The target was a DRBM domain-containing protein from Agaricomycetes.

Target sequence: MDSNHYRMQLNNYLQSRRELELDWRMSHEGPNHAPIWTAKAYIGEREYGAGRGTSQGAAKEAAAKVVLDNLKKNP

Starting antibody Fv, numbered sequentially along each chain: VH: QVQLQQPGAELVKPGASVKLSCKASGYTFTFYAMNWVKQRPGQGLEWIGNIKPRKGDTNYNERFKSKATLTVDTSSSTAYMQLSSLTSDDSAVYYCARTSTAKGPFAYWGQGTLVTVSA VL: EIVMTQAAPSVPVTPGESVSISCRSSKSLIDLLGINELYWFLQRPGQSPQLLIYRASYRASGVPDRFSGSGSGTAFTLRISRVEAEDVGVYYCLQGVTGQPTFGAGTKLELK

A model of the two together, with the target as the first chain:
């Protein structure tokens, strides 16, 4: 797999699980010219991952990696 | 605890429509998709489709696209399936089943509604 | 479409015996995460189906440990050790690896 494609991998997985709904919740902090973004990913009632980055895309990529790891675990 | 309540039976005439209900309790209705499954005697289980209650997005089995219409009423935590232009082939038990992230698309089942299409 | 095949339509059994039920798929059920999206359900007479096994080998809540699932890819087995009278019913496998789930035709477990 190519690096920095965790969102694509997650989207591809969700194509096989089309009944699941991914809900992104975005926030940011820090100076206006250099904000730090936080992305939180929810599936159902649970937060399956969170990530931070200097852009919304980078935060979502970091969060998607955590989501993929947690989807492999059995609750 | 998750519960999916369905009426036991519906008697309907050929050519009519019927709207089947599935009332959910024990969880937040908008968080999980609801599936519908058909069972005729001797044919086993067939997936009809599902609906995501938050936005109303649907995904249908192509075989049922012209037969079934899935809707929700989030204020009453109820999923609906309308079956149109009923024929004897539509006589079956119809189940609703809720998805789970880890336990798959049919983790929890209603008791089923027996639909009988008779003149 | 992934075709799910349960070769045996019925399996006779005596209480206390162990039995295995087979399920094969026309394509691999391993998803992008390396997980087998294969599920087993029991439908007892007059009841709705209930989930027994998810992800090929994990028991759902409340399912006795005499039920076990195994297999990977395209070939799967449900094993029931020390069969009890309440285990009578129809066992279905299901694939969840595509956005279009498909069931096997079922295998009826019946007492001799």
């Amino acid at each position: 797999m190519d690096s920095n494609h965790y969102r694509m991998q997650l989207n591809n997985y969700l194509q096989s699980r089309r009944e699941l709904e991914l809900d992104w919740r975005m926030s940011h902090e820090g100076p206006n010219h250099a904000p730090i973004w936080t992305a939180k990913a929810y599936i159902g009632e649970r937060e399956y991952g969170a990530g931070r980055g200097t852009s919304q895309g980078a935060a979502k990529e970091a969060a998607a990696k955590v989501v993929l790891d947690n989807l492999k675990k059995n609750p | 605890q998750v519960q999916l309540q369905q009426p036991g039976a519906e008697l309907v005439k050929p050519g009519a429509s019927v709207k089947l209900s599935c009332k959910a309790s024990g969880y937040t209705f908008t968080f999980y998709a609801m599936n519908w499954v058909k069972q005729r005697p001797g044919q086993g289980l067939e997936w009809i489709g599902n609906i995501k209650p938050r936005k109303g997005d649907t995904n249908y089995n192509e075989r049922f696209k012209s037969k079934a219409t899935l809707t929700v009423d989030t204020s009453s935590s109820t999923a609906y399936m309308q079956l149109s232009s009923l024929t004897s082939d539509d006589s079956a038990v119809y189940y609703c089943a809720r998805t789970s992230t880890a336990k798959g698309p049919f983790a929890y089942w209603g008791q089923g509604t027996l639909v009988t299409v008779s003149a | 479409e992934i075709v799910m095949t349960q070769a045996a339509p019925s399996v006779p059994v005596t209480p206390g015996e162990s039995v295995s039920i087979s399920c094969r798929s026309s394509k691999s059920l391993i998803d992008l995460l390396g997980i087998n999206e294969l599920y087993w359900f029991l439908q007892r007479p007059g009841q709705s189906p209930q989930l027994l096994i998810y992800r090929a080998s994990y028991r759902a809540s409340g399912v006795p440990d005499r039920f076990s699932g195994s297999g990977s890819g395209t070939a799967f087995t449900l094993r029931i050790s020390r069969v009890e009278a309440e285990d009578v019913g129809v066992y279905y496998c299901l694939q969840g690896v595509t956005g279009q789930p498909t069931f096997g035709a079922g295998t009826k477990l019946e007492l001799k």

Every structure and binding effect described here was computed, not measured.

## Round 1: VH 33 and 54, VL 37

Following VH p.Ala33His + VH p.Arg54Lys + VL p.Glu37Val, the target was predicted to be bound worse than by the starting design, the first baseline. VH His33 added a hydrogen bond to target Glu21, and VL Val37 met target Arg17. However, VH Lys54 lacked the arginine's salt bridge to target Glu21, and VH Lys52 and Thr101 each lost a hydrogen bond. These losses may have outweighed the gains.

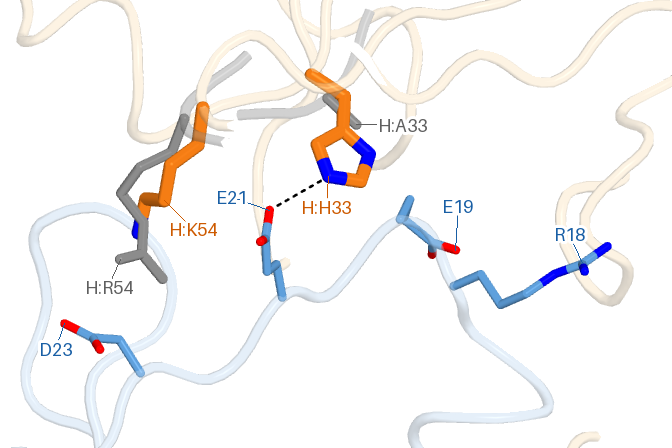
VH p.Ala33His + VH p.Arg54Lys near target Glu19 and Glu21, with old side chains gray, new ones orange and target residues blue. Throughout, dashed lines are the polar contacts of just the one model drawn; the text follows the consensus of the predictions, so the two can differ.

## Round 2: VH 33 and 101

With VH p.Ala33His + VH p.Thr101Tyr, the binder's modelled hold on the target loosened. VH His33 bonded to the backbone of target Glu19. VH Tyr101 reached target Tyr13 and Leu71 but gave up the threonine's backbone hydrogen bond to target Arg17. Neither replacement could be blamed separately.

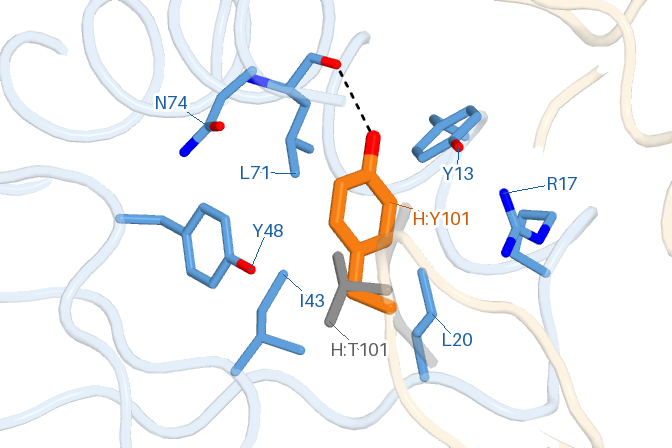
VH p.Thr101Tyr among target Tyr13, Arg17, Leu20, Tyr48 and Leu71.

## Round 3: VH 100 and 101, VL 98

Carrying VH p.Ser100Trp + VH p.Thr101Leu + VL p.Thr98Asp, the binder was impaired in predicted binding relative to the baseline. VH Trp100 lost the serine's backbone hydrogen bond to target Arg17, while VL 98 stayed peripheral. VH Leu101 reached target Leu71, but VL Arg55 lost its bonds to target Lys73 and Asn74, suggesting that bulk in CDR-H3 disturbed the neighbouring chain.

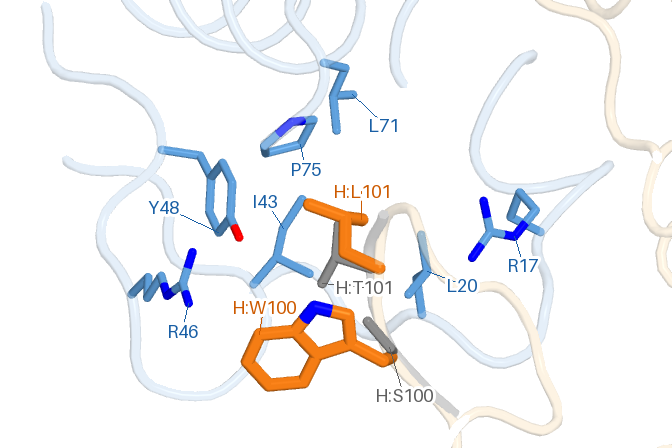
VH p.Ser100Trp + VH p.Thr101Leu with target Arg17, Leu20, Tyr48 and Leu71.

## Round 4: VL 96

After VL p.Gly96Asp, the target was expected to be bound about as well as by the baseline, which was retained. The glycine had only grazed target Ser16 and Arg17, whereas the aspartate put a negative charge near target Glu19. New contacts from VH Tyr32 and Thr101 may have offset the repulsion.

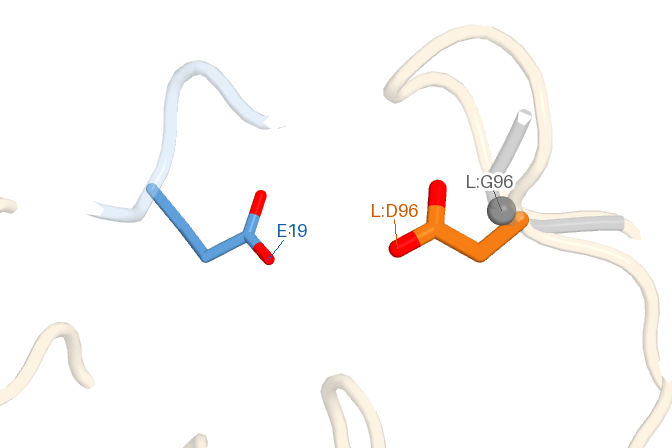
VL p.Gly96Asp beside target Glu19.

## Round 5: VL 33

With VL p.Leu33Trp, the computed hold weakened. The tryptophan kept the leucine's contacts with target Tyr13, Leu71 and Lys72 and added target Leu68. Yet VL Arg55 traded its bonds to target Lys73 and Asn74 for one to target Tyr13, perhaps the price of accommodating a large ring against the helices.

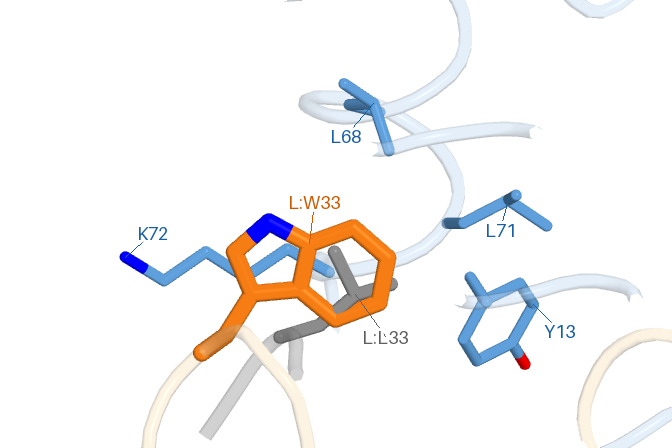
VL p.Leu33Trp against target Tyr13, Leu68, Leu71 and Lys72.

## Round 6: VL 55

Carrying VL p.Arg55Asn, the binder fell below the baseline in predicted binding. The CDR-L2 arginine had hydrogen-bonded to target Asn74 and the backbone of target Leu71 and Lys73. Asparagine, apparently too short, made none of these bonds, and VL Tyr58 also lost its bond to target Asn74.

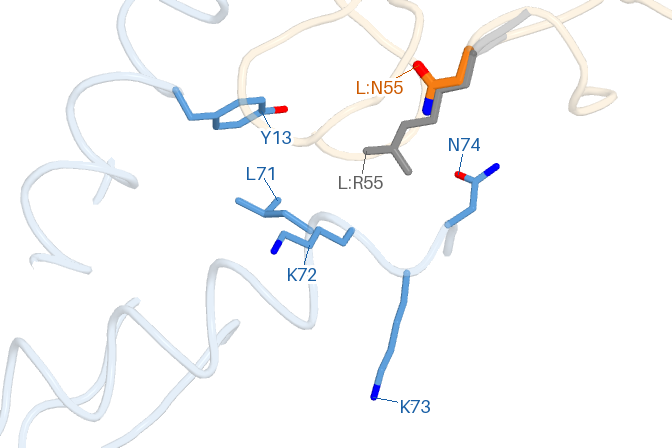
VL p.Arg55Asn opposite target Leu71, Lys73 and Asn74.

## Round 7: VH 31, VL 32 and 97

Following VH p.Phe31Asp + VL p.Leu32Lys + VL p.Val97Ile, the target was predicted to be bound less well than by the baseline. VH Asp31 sat close to the like charge of target Glu45, and VL Lys32 lost the leucine's packing against target Asn12. Either could have contributed, while VL 97 merely brushed target Ser16 before and after.

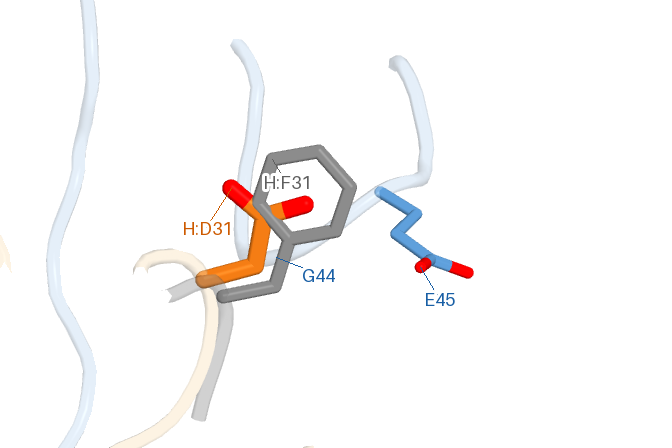
VH p.Phe31Asp beside target Gly44 and Glu45.

## Round 8: VH 31

With VH p.Phe31Gly, the modelled hold was essentially unchanged, and the starting design remained the baseline. The ring's packing against target Gly44 and Glu45 disappeared, while VH Thr28 came to rest against that glutamate. The aromatic contact therefore seemed dispensable.

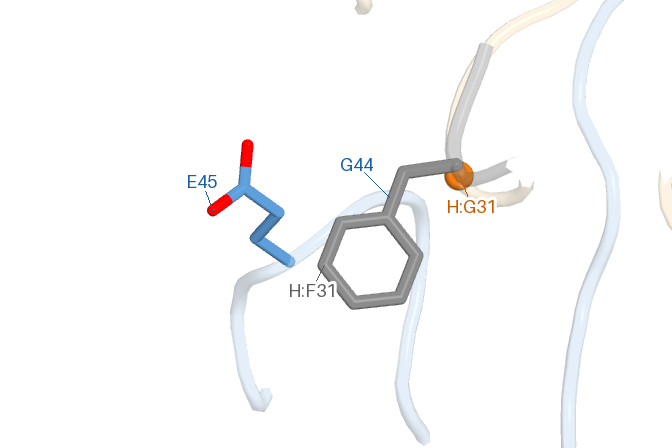
VH p.Phe31Gly beside target Gly44 and Glu45.

## Round 9: VH 57 and 102

Carrying VH p.Asp57Asn + VH p.Ala102Thr, the binder improved in predicted binding and became the baseline. VH 57 had no stable target contact in either form, and VH Thr102 lay against target Pro75 as alanine had. Elsewhere, VH Tyr32 bonded to the backbone of target Glu45 and VH Thr101 reached target Ile43. Both contacts had also appeared in round 4 without benefit, so they did not readily explain the gain.

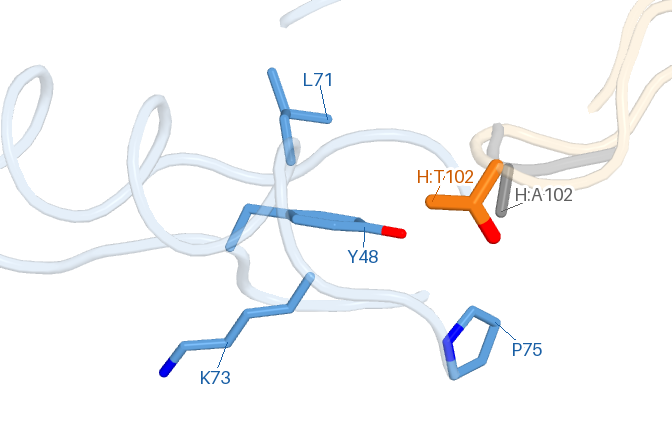
VH p.Ala102Thr near target Tyr48, Leu71 and Pro75.

## Round 10: VL 33

Following VL p.Leu33Glu, the target was expected to be bound far worse than by the new baseline. The glutamate formed a salt bridge with target Lys72 and a hydrogen bond with target Asn12, but left target Leu71. VL Gly99 also lost its backbone bond to target Ser16. New polar contacts apparently could not substitute for the leucine's hydrophobic fit.

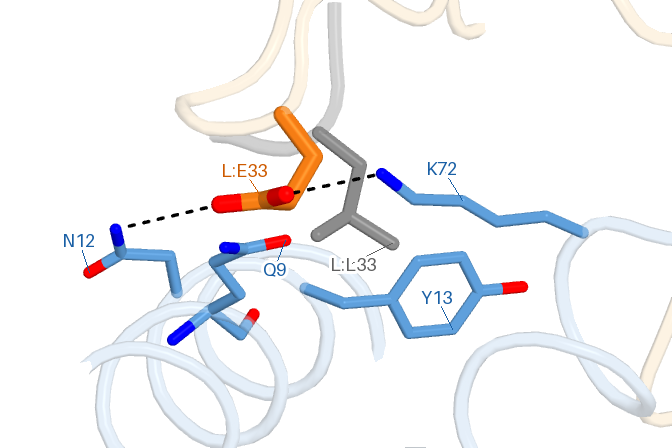
VL p.Leu33Glu with target Gln9, Asn12, Tyr13 and Lys72, the old binder superimposed on the new pose.

## Round 11: VH 32, 54 and 101

With VH p.Tyr32Phe + VH p.Arg54Leu + VH p.Thr101Ile, the computed hold loosened greatly. VH Phe32, lacking the hydroxyl, lost both the bond to the backbone of target Glu45 and contact with target Gly44. VH Leu54 no longer met target Glu21, and VH Ile101 lost target Leu20. All three shed contacts, so the cost may have been shared.

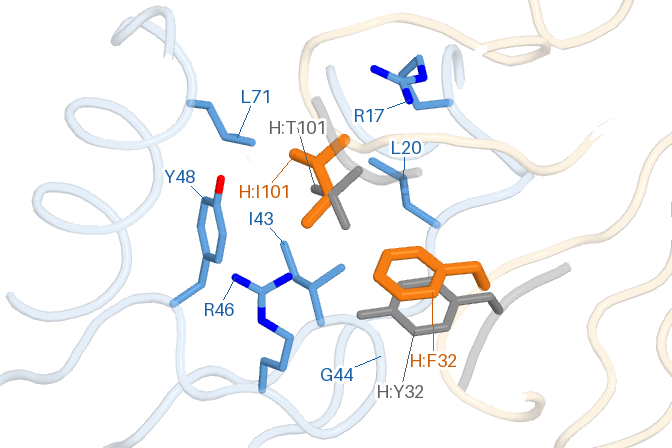
VH p.Tyr32Phe + VH p.Thr101Ile with target Arg17, Leu20, Ile43, Gly44 and Tyr48.

## Round 12: VL 99

Carrying VL p.Gly99Ser, the binder surpassed the baseline in predicted binding, and the replacement was kept. The serine preserved the backbone-to-backbone hydrogen bond with target Ser16 and added packing against target Arg18. Its small side chain probably filled spare room without disturbing its neighbours.

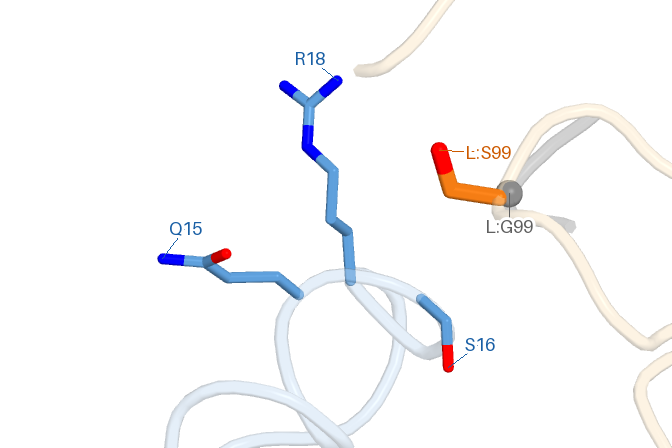
VL p.Gly99Ser next to target Gln15, Ser16 and Arg18.

## Round 13: VH 103, VL 55

After VH p.Lys103Pro + VL p.Arg55Asp, the target was predicted to be bound far worse than by the baseline. The complex could not be modelled reliably, leaving the new contacts unknown. Chemically, aspartate cannot donate the hydrogen bonds that VL Arg55 had made, and proline might have reshaped CDR-H3.

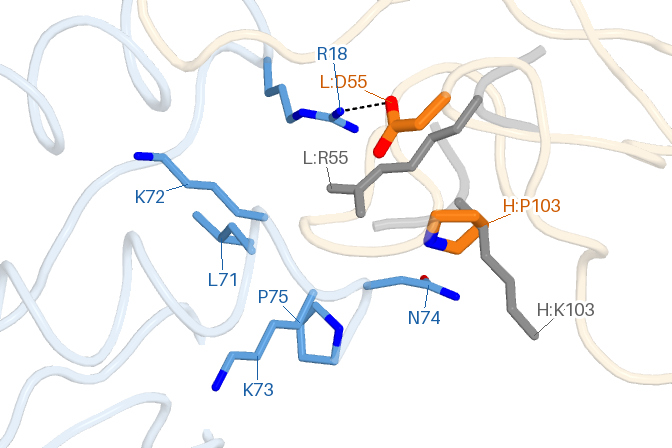
VH p.Lys103Pro + VL p.Arg55Asp with target Leu71, Lys73, Asn74 and Pro75.

## Round 14: VH 101

With VH p.Thr101Leu alone, the modelled hold weakened sharply. The leucine kept all the threonine's contacts and added target Leu71, but VL Arg55 and Tyr58 both lost their hydrogen bonds to target Asn74. As in round 3, extra local packing seemed to come at the light chain's expense.

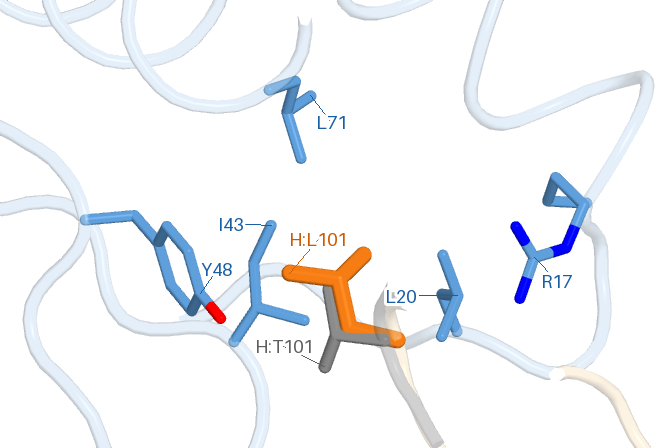
VH p.Thr101Leu among target Arg17, Leu20, Ile43, Tyr48 and Leu71.

## Round 15: VH 100 and 102, VL 37

Carrying VH p.Ser100Asp + VH p.Thr102Ile + VL p.Glu37Ala, the binder improved in computed binding and became the baseline. VH Ile102 kept target Pro75 and added target Leu71, a nonpolar pair suited to isoleucine. VH Asp100 retained the backbone bond to target Arg17, whose charge it may have complemented. VL Ala37 gave up a marginal contact with target Tyr13, which VL Leu32 now engaged. No single replacement could be credited.

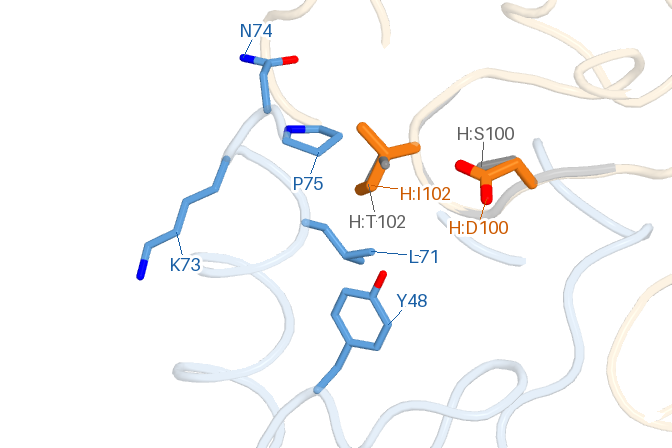
VH p.Ser100Asp + VH p.Thr102Ile with target Tyr48, Leu71 and Pro75.

## Round 16: VL 31

Following VL p.Asp31Val, the target was expected to be bound worse than by the baseline. The valine lay against target Tyr13, which the aspartate had only skimmed. However, VL Ser99 lost its backbone bond to target Ser16, VL Ile35 left target Lys72, and VH Thr101 left target Leu20. New VH contacts with target Glu45 apparently did not compensate.

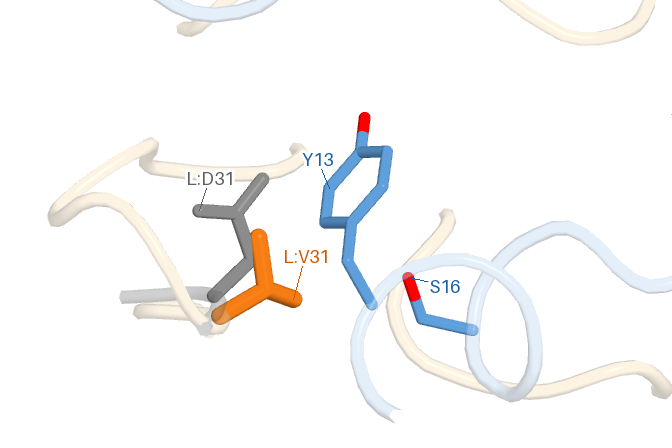
VL p.Asp31Val near target Tyr13 and Ser16.

## Round 17: VH 31 and 102, VL 32

With VH p.Phe31Leu + VH p.Ile102Ala + VL p.Leu32Ser, the predicted hold was about the same, and the baseline stood. VH Leu31 kept the phenylalanine's contacts, VH Ala102 lost target Leu71, and VL Ser32 scarcely reached target Asn12 and Tyr13. New hydrogen bonds from VH Thr28 to target Glu45 may have balanced the lost packing.

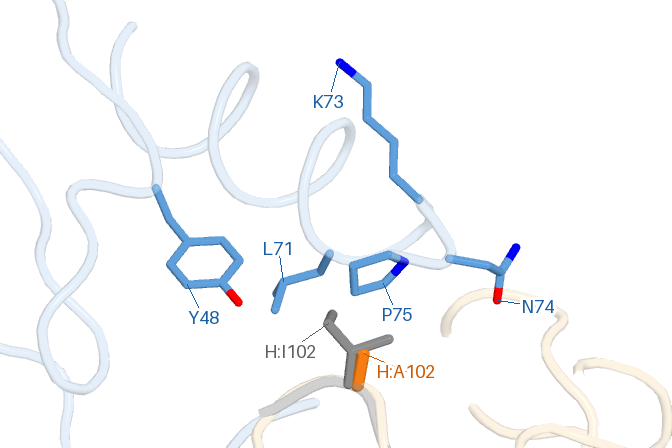
VH p.Ile102Ala near target Leu71 and Pro75.

## The resulting design and its lessons

The best design came from round 15 and was predicted to bind far better than the start. It carried VH p.Asp57Asn + VH p.Ser100Asp + VH p.Ala102Ile + VL p.Glu37Ala + VL p.Gly99Ser.

Final sequence: VH: QVQLQQPGAELVKPGASVKLSCKASGYTFTFYAMNWVKQRPGQGLEWIGNIKPRKGNTNYNERFKSKATLTVDTSSSTAYMQLSSLTSDDSAVYYCARTDTIKGPFAYWGQGTLVTVSA VL: EIVMTQAAPSVPVTPGESVSISCRSSKSLIDLLGINALYWFLQRPGQSPQLLIYRASYRASGVPDRFSGSGSGTAFTLRISRVEAEDVGVYYCLQGVTSQPTFGAGTKLELK

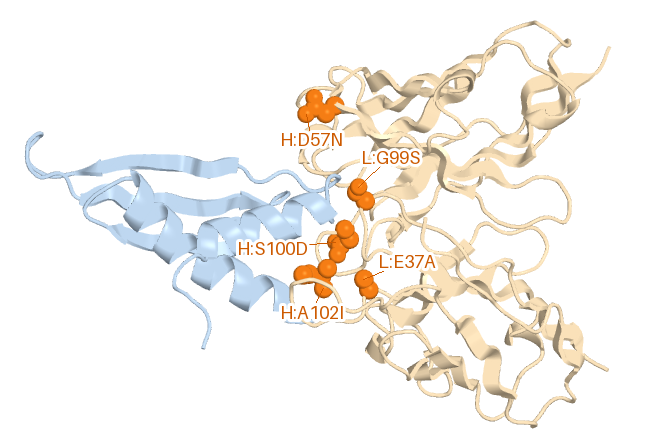
The final complex, with the target pale blue, the binder pale orange and side chains that differ from the start as orange spheres.

In the light chain, the predictions favored hydrogen-bond donors, VL Arg55 and Tyr58, facing target Asn74, with the arginine also reaching the nearby backbone. They favored a medium-sized hydrophobic residue, VL Leu33, against target Tyr13, Leu71 and Lys72, and serine over glycine at VL 99 beside target Arg18, the only gain traced to one replacement.

In the heavy chain, they favored backbone bonds from VH 100 and 101 to target Arg17, with compact VH Thr101 against target Leu20, Ile43 and Tyr48. Support for VH Tyr32 and Arg54 near the target's acidic residues, and for VH Asn57, Asp100 and Ile102 and VL Ala37, came only from combined replacements. VH 31 did not need its ring.

The predictions disfavored enlarging VH 101, shortening VL Arg55, placing tryptophan or glutamate at VL 33, and placing valine at VL 31. Above all, they disfavored gaining local contacts at the cost of existing hydrogen bonds to target Ser16, Arg17 or Asn74.